Substitutions in a minibinder designed against an (R)-specific enoyl-CoA hydratase

Target, the hydratase from Bacillales (possibly a single domain of it): MLFNGRRVRIRPAEELTEGESLKIVEKMDDRDLLLYLGLTNDSNPLYIQHDFTAAAGYKRPVVPVVMLTGIVSSAVSKHLPGPGSRVLEQRFRFPEAAWHGSTVSFDLTIGNVDLISRTVLIRVEAADEENRTVMAGELVAGMAPVDGGNTEISALGAPDGGMDERETNSGRG

Starting minibinder, 71 residues: SDDEEIERAIREFVRMAEEEGEDPDEFERYLREFVEDPALRRAVLKFLRHIGDIRALFDILIDDYRRRRER

Backbone model:
């Protein structure tokens, strides 16, 4: 068994620039709520039940904030700074509730890159179609400990055997 | 079994949808398509077993159905 040649590029911290930004637009899909509840067992009726939320003073059920932070975490993993990174710290406020079925725009901006600790500060702001701020704050992502000389790592491979070749062209999105 | 639990849930959801004025045959077709996705099917079963609030699950499903129909 041998390597199949699939490789993932890891951005070194030196490549990141303060002010670099990413915009993600996501719909708050009802099916994602069900997947969240199935993952977490968090059945807070504020997220689900129309009668309960009305009695509690909300217009409609609200999106769990962890669904919002999950979208941000996914963006960190995929794009900014990308594969091999992980969130080390995050601090967010949620001034307005996000509504199911709404579309939320997430703006991520690199604020500070620390080459000694190999971390990046990312400022996050998210708003819905009515420009209501549903999320704001920042996170610190740790970057893979590569120094720019070896920025490609096999996603599937051990060095010894062969591996089956994989559909590496799932490149949409 | 998983299949029997899903069938019981579908029948109950169709009854609840009809009570809210929806076409029971159209809602049943929606539900059967919905549970063809393995991830959604597992999430439905997990919800029924761990949370057990069938009305809360119905609220999610009927909202999804109505929003998709309006597209």
């Amino acid at each position: 068994m041998l390597f199949n040649g699939r490789r993932v590029r890891i951005r070194p911290a030196e490549e990141l620039t303060e002010g670099e930004s990413l915009k993600i637009v996501e719909k708050m899909d009802d099916r994602d709520l069900l997947l969240y509840l199935g993952l977490t067992n968090d059945s807070n009726p504020l997220y689900i039940q129309h009668d309960f939320t009305a009695a509690a003073g909300y217009k409609r059920p609200v999106v769990p904030v962890v669904m919002l932070t999950g979208i941000v975490s996914s963006a960190v993993s995929k794009h900014l700074p990308g594969p091999g990174s992980r969130v080390l710290e995050q601090r967010f406020r949620f001034p307005e509730a996000a509504w199911h079925g709404s579309t939320v725009s997430f703006d991520l901006t690199i604020g500070n890159v620390d080459l000694i600790s190999r971390t990046v500060l990312i400022r996050v702001e998210a708003a819905d179609e009515e420009n209501r701020t549903v999320m704001a704050g920042e996170l610190v992502a740790g970057m893979a400990p590569v120094d720019g000389g070896n920025t490609e790592i096999s996603a599937l491979g051990a060095p010894d055997g062969g591996m089956d070749e994989r559909e590496t062209n799932s490149g949409r999105g | 079994s998983d299949d029997e639990e899903i069938e019981r849930a579908i029948r109950e959801f169709v009854r609840m949808a009809e009570e809210e004025g929806e076409d029971p045959d159209e809602f049943e077709r929606y539900l059967r398509e919905f549970v063809e996705d393995p991830a959604l099917r597992r999430a439905v079963l997990k919800f029924l077993r761990h949370i057990g609030d069938i009305r809360a699950l119905f609220d999610i499903l009927i909202d999804d159905y109505r929003r998709r129909r309006e597209r």

The site centered on a helical stretch of the target, where charged D30 and R31 preceded nonpolar L33, L34, L35 and L37, followed by G38. Target D29 lay just before this stretch, and K27, S43, I48, Q49, H50, H100 and G101 lay around it. The binder faced the site mainly with helices 3 and 4. All structures were computational models, so every effect on binding should be read as a prediction rather than a measurement.

Each mutant was compared with the parent sequence, meaning the best design up to that point. Substituted positions always belong to the binder.

Mutant 1. D59E and D63P altered two helix 4 aspartates that lay against target H50; D63 also hydrogen-bonded to it and sat near the like charge of target D30. Predicted binding was weaker, and the starting design remained the parent sequence. The mutant could not be placed reliably on the target. Proline lacks both a carboxylate and a backbone NH, so it may have cost the hydrogen bond and distorted the helix.

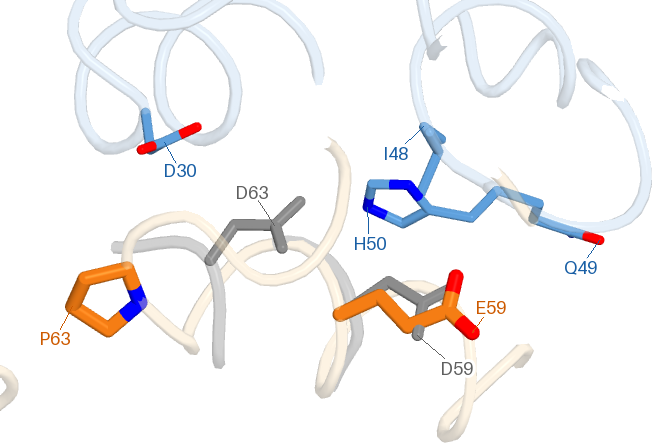
D59E and D63P overlaid on the parent's pose near target D30, I48, Q49 and H50, with old side chains gray, new ones orange and target residues blue. The close-ups each come from a single predicted structure, whose polar contacts are dashed; the text goes by what most predictions agree on, which may be fewer bonds.

Mutant 2. V44Q in helix 3 and L57W in helix 4 replaced nonpolar residues that only grazed target L34. The predicted effect was negative, and the pair was dropped. No dependable binding mode emerged. Such marginal contacts explained little, although the bulky tryptophan or the longer, polar glutamine might have disturbed packing between the binder's helices.

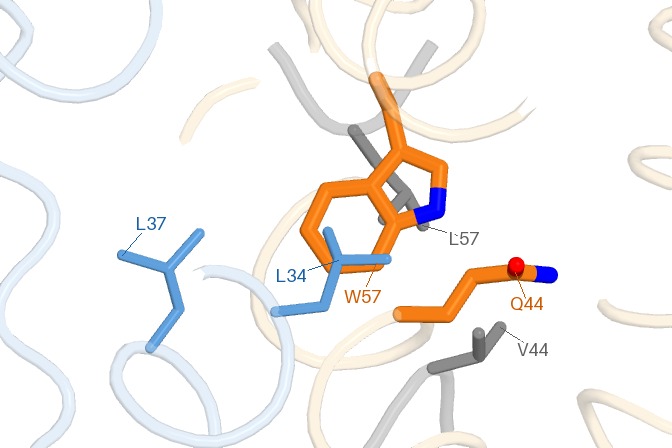
V44Q and L57W with target L34 and L37.

Mutant 3. K46R changed a helix 3 lysine that rested on target G38 and hydrogen-bonded to its backbone. D64E lengthened a helix 4 aspartate that touched target D30 and R31, formed a salt bridge with R31 and lay near the negative charge of D29 and D30. Predicted affinity fell, and neither was kept. The model left the binder's position uncertain. Both charges were conserved, suggesting that side-chain length or shape mattered at one or both positions.

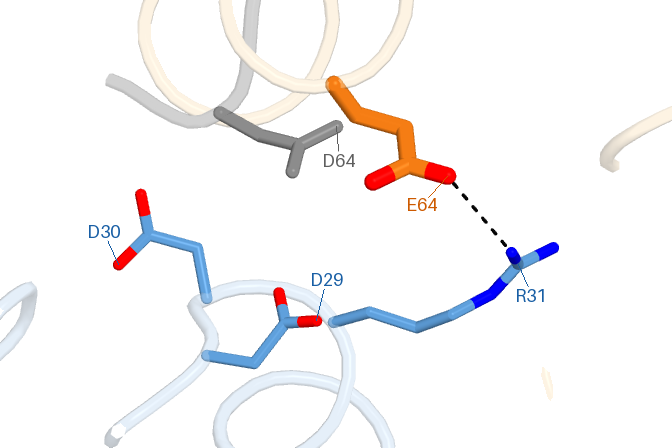
D64E beside target D29, D30 and R31.

Mutant 4. L40F enlarged a helix 3 leucine that contacted target R31 and L35, and D59N neutralized the aspartate next to target H50. The mutant was predicted to bind worse and was discarded. Its placement was too uncertain to assign contacts. A rigid ring may have fitted poorly in the leucine's space, or the charge near the histidine may have been useful.

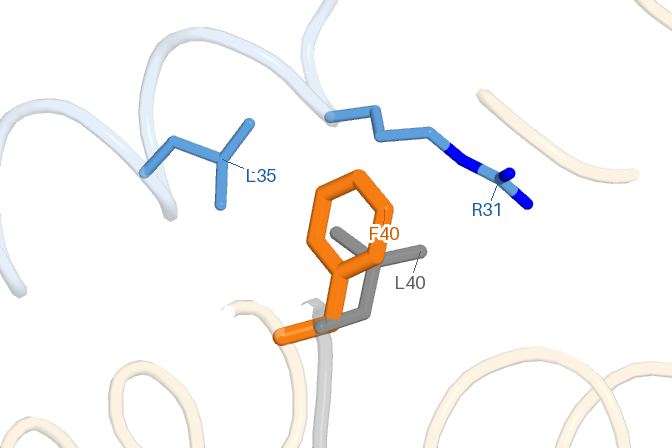
L40F with target R31 and L35.

Mutant 5. F34M replaced a helix 2 phenylalanine lying against target R31 and L34. R68K replaced a helix 4 arginine that formed a salt bridge with target D29 and touched R31 despite their shared charge. Predicted binding was essentially unchanged, so the parent sequence stayed. M34 contacted only R31, while K68 kept the salt bridge and remained near R31 without packing against it. Elsewhere, binder E33 gained a salt bridge to target R31 and binder I60 reached target L37, which may have offset the losses.

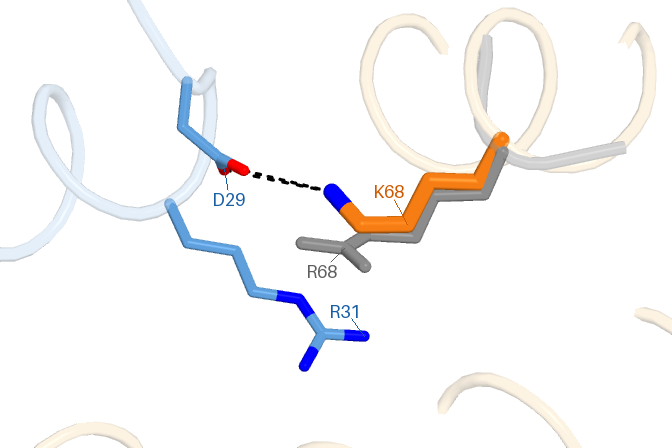
R68K with target D29 and R31.

Mutant 6. A43I enlarged a helix 3 alanine that sat against target L34 and L35, and D64E again extended the salt-bridge partner of target R31. Predicted affinity fell, and both were set aside. The modeled complex was unreliable. Alanine lets a helix approach closely, and a branched isoleucine could have held it away from the leucines, but D64E alone might equally have been responsible.

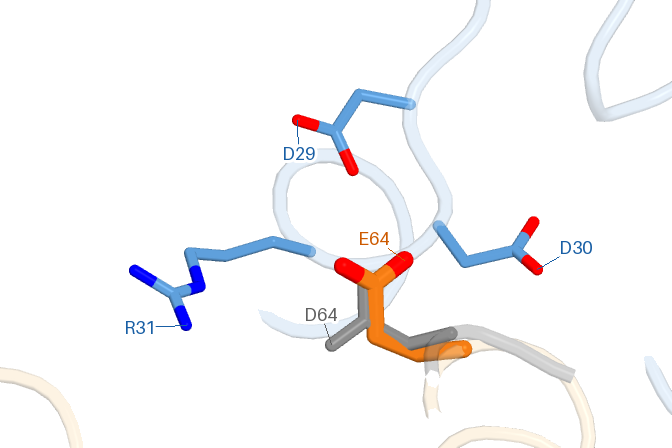
D64E near target D29, D30 and R31.

Mutant 7. V44F and A56I added nonpolar bulk at a valine on the fringe of target L34 and at a helix 4 alanine touching target I48. The mutant was predicted to bind worse, leaving the parent sequence in place. No well-defined arrangement on the target was found. Crowding was a plausible cause, since extra hydrophobic surface helps only where there is room for it.

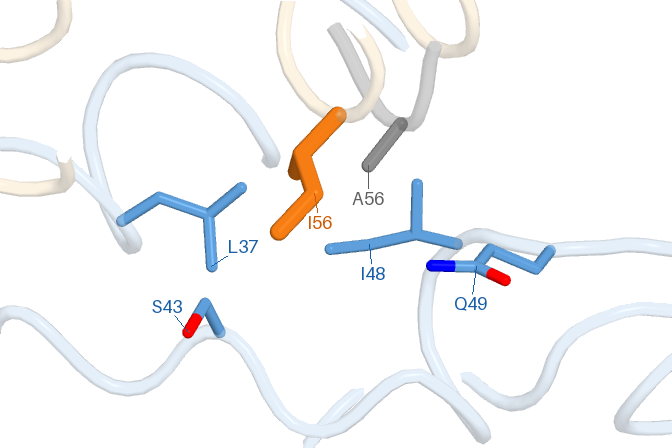
A56I among target L37, S43, I48 and Q49.

Mutant 8. F34L removed the ring contacting target R31 and L34, while D64L replaced the aspartate paired with R31. The predicted effect was negative, and neither was retained. The binder had no convincing docked position. Leucine at 64 would have removed any repulsion from target D29 and D30, but also the salt bridge, leaving a nonpolar group among charges. The share due to F34L was unknown.

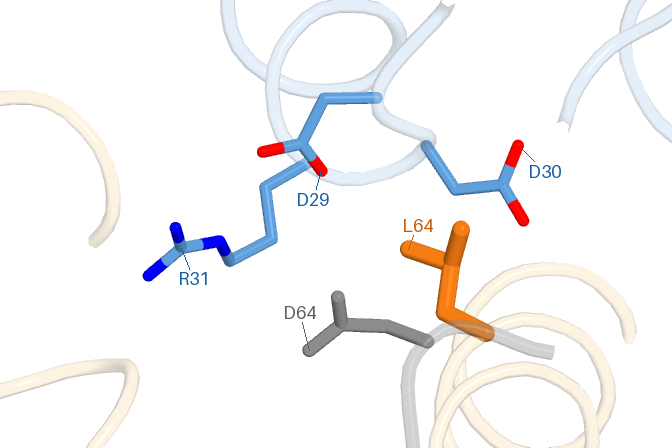
D64L with target D29, D30 and R31.

Mutant 9. D59N, beside target H50, was combined with I60Y, at a helix 4 isoleucine nestled against target L33 and I48. Predicted binding was weaker, and the mutant was not carried forward. Its contacts could not be modeled with confidence. Tyrosine may have been too large and polar for that hydrophobic spot, although D59N, shared with mutant 4, could also have accounted for the result.

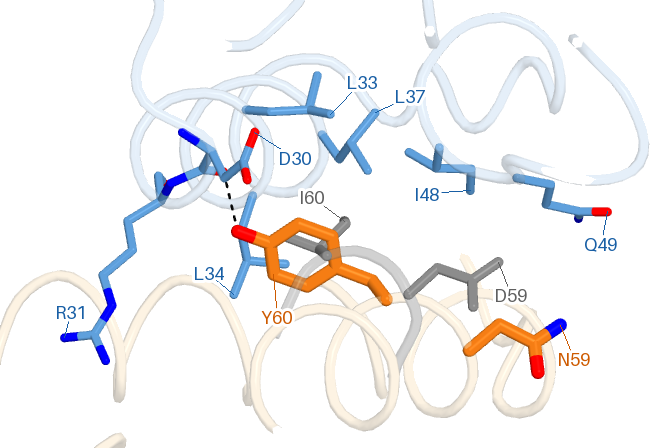
I60Y and D59N with target D30, R31, L33, L34, L37, I48 and Q49.

Mutant 10. F13L changed a helix 1 residue with no consistent target contact, and R71Q changed the terminal arginine, which lay near the positive charge of target K27. Predicted affinity rose, and this mutant became the parent sequence. L13 stayed off the interface, and Q71 brushed K27. Binder F47 added target L34 to its contact with L37, while binder D53 lost its hydrogen bond to target Q49. Relief of charge repulsion was a reasonable explanation, though L13 could have contributed through the binder's own packing.

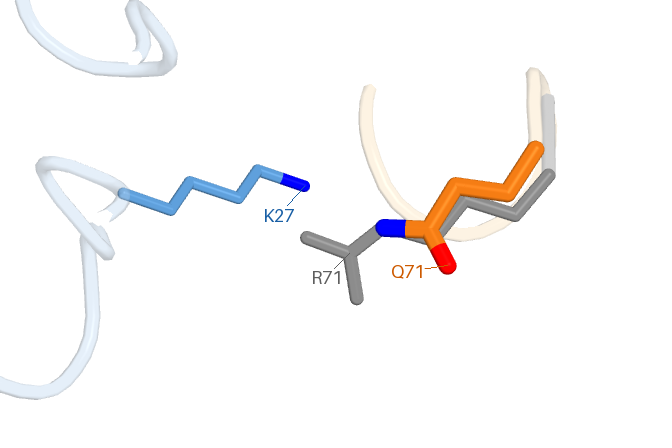
R71Q next to target K27.

Mutant 11. A56S added a hydroxyl to an alanine that now only skimmed target I48 and Q49, and D64Q removed the charge paired with target R31. The mutant was predicted to bind worse than the new parent sequence and was dropped. The model did not settle on a trustworthy complex. Glutamine can hydrogen-bond but cannot form a salt bridge, and serine favors helices less than alanine does; either might have mattered.

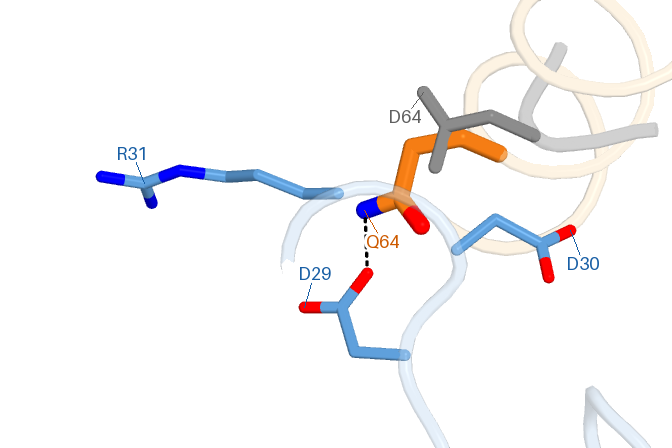
D64Q with target D29, D30 and R31.

Mutant 12. F34M, at the phenylalanine against target R31 and L34, was paired with D53T, at a loop aspartate left with only a faint contact to target Q49. The predicted effect was positive, and both entered the parent sequence. M34 touched only R31, and T53 had no stable target contact. Binder I51 gained target L37, and binder D59 lay against target H50 and hydrogen-bonded to its backbone, while binder I60 lost contact with target L34. Because F34M had brought no net gain in mutant 5, the loop change may have helped by reseating its neighbors, but it was not tested alone.

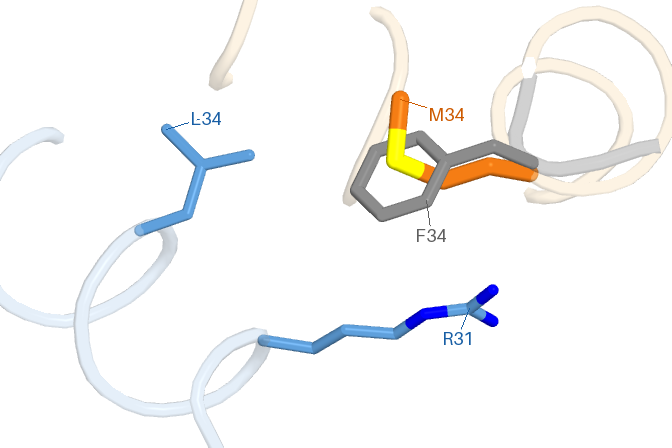
F34M with target R31 and L34.

Mutant 13. K46I replaced the lysine hydrogen-bonded to the backbone of target G38, and D63S shortened the aspartate hydrogen-bonded to target H50 near D30. Predicted affinity fell sharply, and the parent sequence was retained. No credible bound structure was obtained. Isoleucine cannot donate a side-chain hydrogen bond and serine may not have reached the histidine, so polar anchors on both contacting helices could have been lost together.

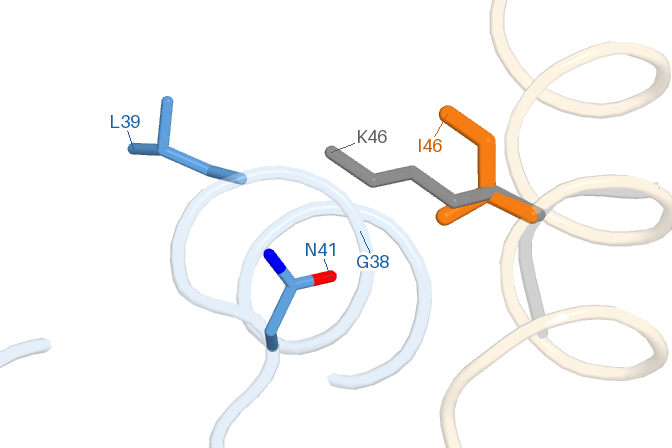
K46I overlaid on the parent's pose near target G38, L39 and N41.

Mutant 14. M34F restored phenylalanine where methionine touched only target R31, and V44T placed a hydroxyl on the valine at the edge of target L34. Predicted binding was stronger, and the mutant became the parent sequence. F34 again contacted both R31 and L34, whereas T44 remained peripheral. The recovered leucine contact may have helped, but methionine had been tolerated in mutants 5 and 12, and threonine's contribution could not be separated.

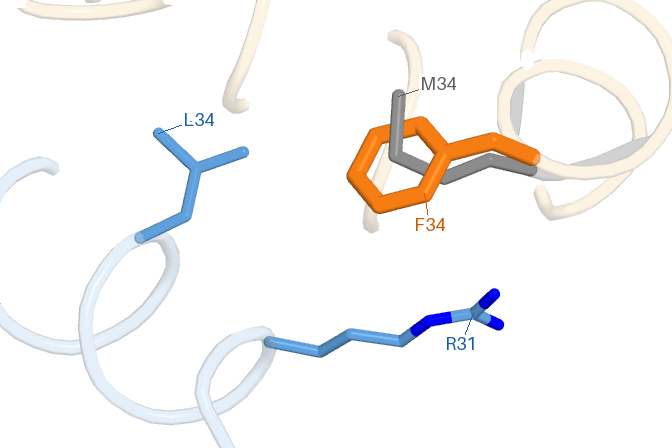
M34F with target R31 and L34.

Mutant 15. D25E in helix 2 and R55E in helix 4 changed residues that made no lasting contact with the target. The mutant was predicted to bind better, and both were carried forward. Neither glutamate engaged the target, so contacts did not explain the gain. Glutamate's greater helix propensity relative to aspartate, or the binder's more negative overall charge, might have contributed.

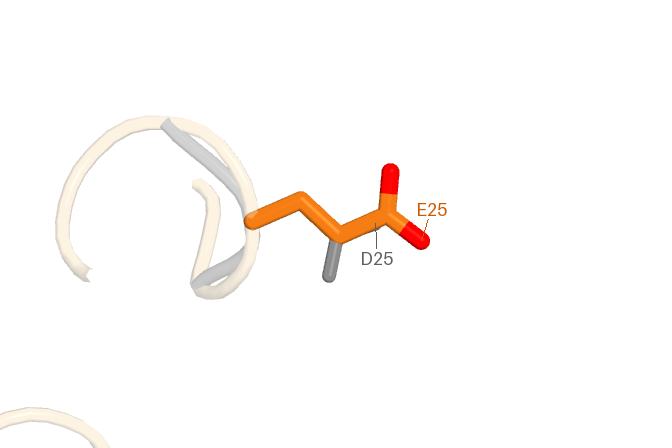
D25E, with no target residue close enough to be drawn.

Mutant 16. D64E and R68K altered the residues forming salt bridges with target R31 and D29, respectively. The predicted effect was strongly negative, and neither was adopted. E64 kept the R31 salt bridge, added a hydrogen bond to that residue's backbone and no longer showed the like-charge pairing with D29 and D30. However, K68 lost the D29 salt bridge and the packing against R31 while staying near its positive charge, and binder R67 lost contact with target H100. Since K68 had held its salt bridge in mutant 5, the longer E64 may have shifted this end of helix 4.

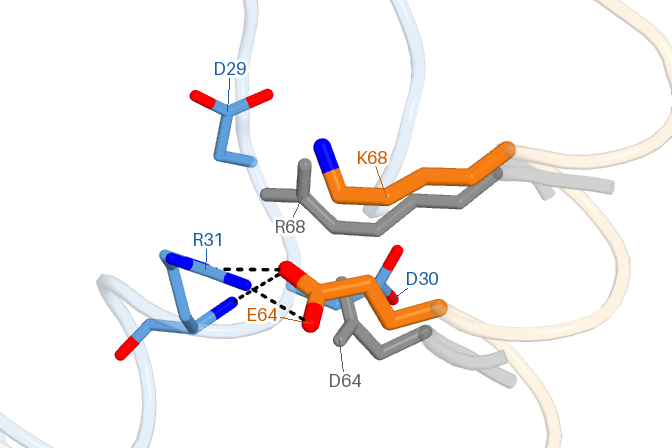
D64E and R68K with target D29, D30 and R31.

Mutant 17. F47M replaced a helix 3 ring lying across target L34 and L37, and D63E lengthened the aspartate hydrogen-bonded to target H50 near D30. Predicted binding was much weaker, and the parent sequence stood. M47 still contacted both leucines, and binder I60 regained target L34. E63 only grazed D30 and H50, however, and the hydrogen bonds to H50 from both positions 63 and 59 disappeared. That loss was the likeliest cause, although methionine may also have fitted less snugly than the ring.

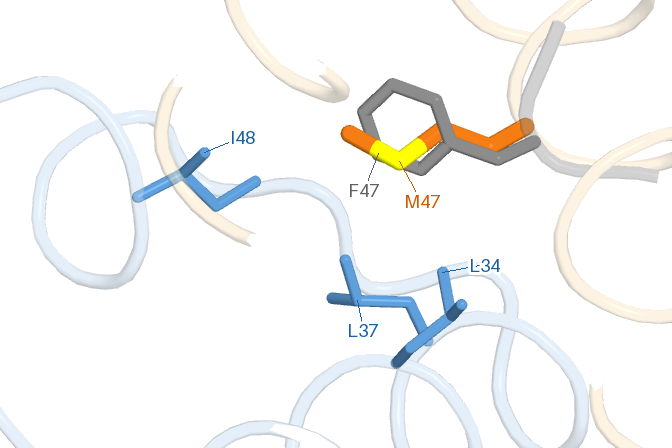
F47M with target L34, L37 and I48.

The best design overall was mutant 15, which carried F13L, D25E, V44T, D53T, R55E and R71Q relative to the start. It was predicted to bind far better than the starting design, with a confidently modeled interface.

Final sequence: SDDEEIERAIRELVRMAEEEGEDPEEFERYLREFVEDPALRRATLKFLRHIGTIEALFDILIDDYRRRREQ

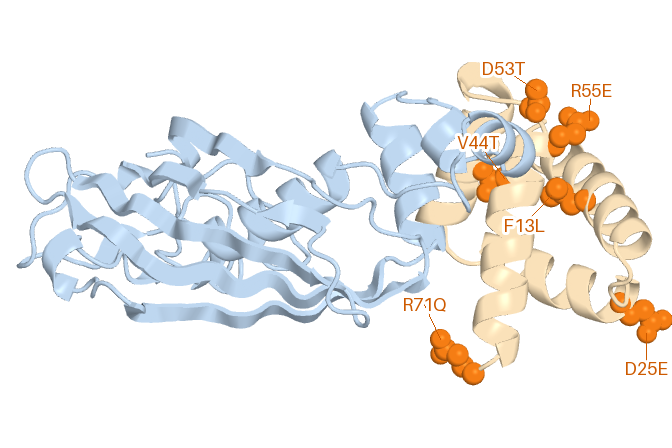
The final complex, with the target pale blue, the binder pale orange and side chains that differ from the start shown as orange spheres.

The predictions favored a nonpolar center of closely matched size. Binder F34, L40, A43, F47 and I51 together covered target L34, L35 and L37, with F34 and L40 also against R31, while binder I60 met target L33 and I48. Mutants that enlarged position 40, 43, 56 or 60 were all predicted to bind worse, pointing to small residues at 43 and 56 and aliphatic ones at 40 and 60. Position 34 accepted methionine as well as phenylalanine.

Around that center, the predictions favored polar side chains with the right reach: lysine at 46 for the backbone of target G38, aspartates at 59 and 63 for H50, aspartate at 64 for R31, and arginines at 67 and 68 for D30 and D29. They argued against lengthening or neutralizing these aspartates, even those near like charges, and against proline in helix 4. The retained substitutions lay at the margins or outside the interface, including a neutral residue near target K27. Because substitutions always came in pairs, each single-position preference remained an inference.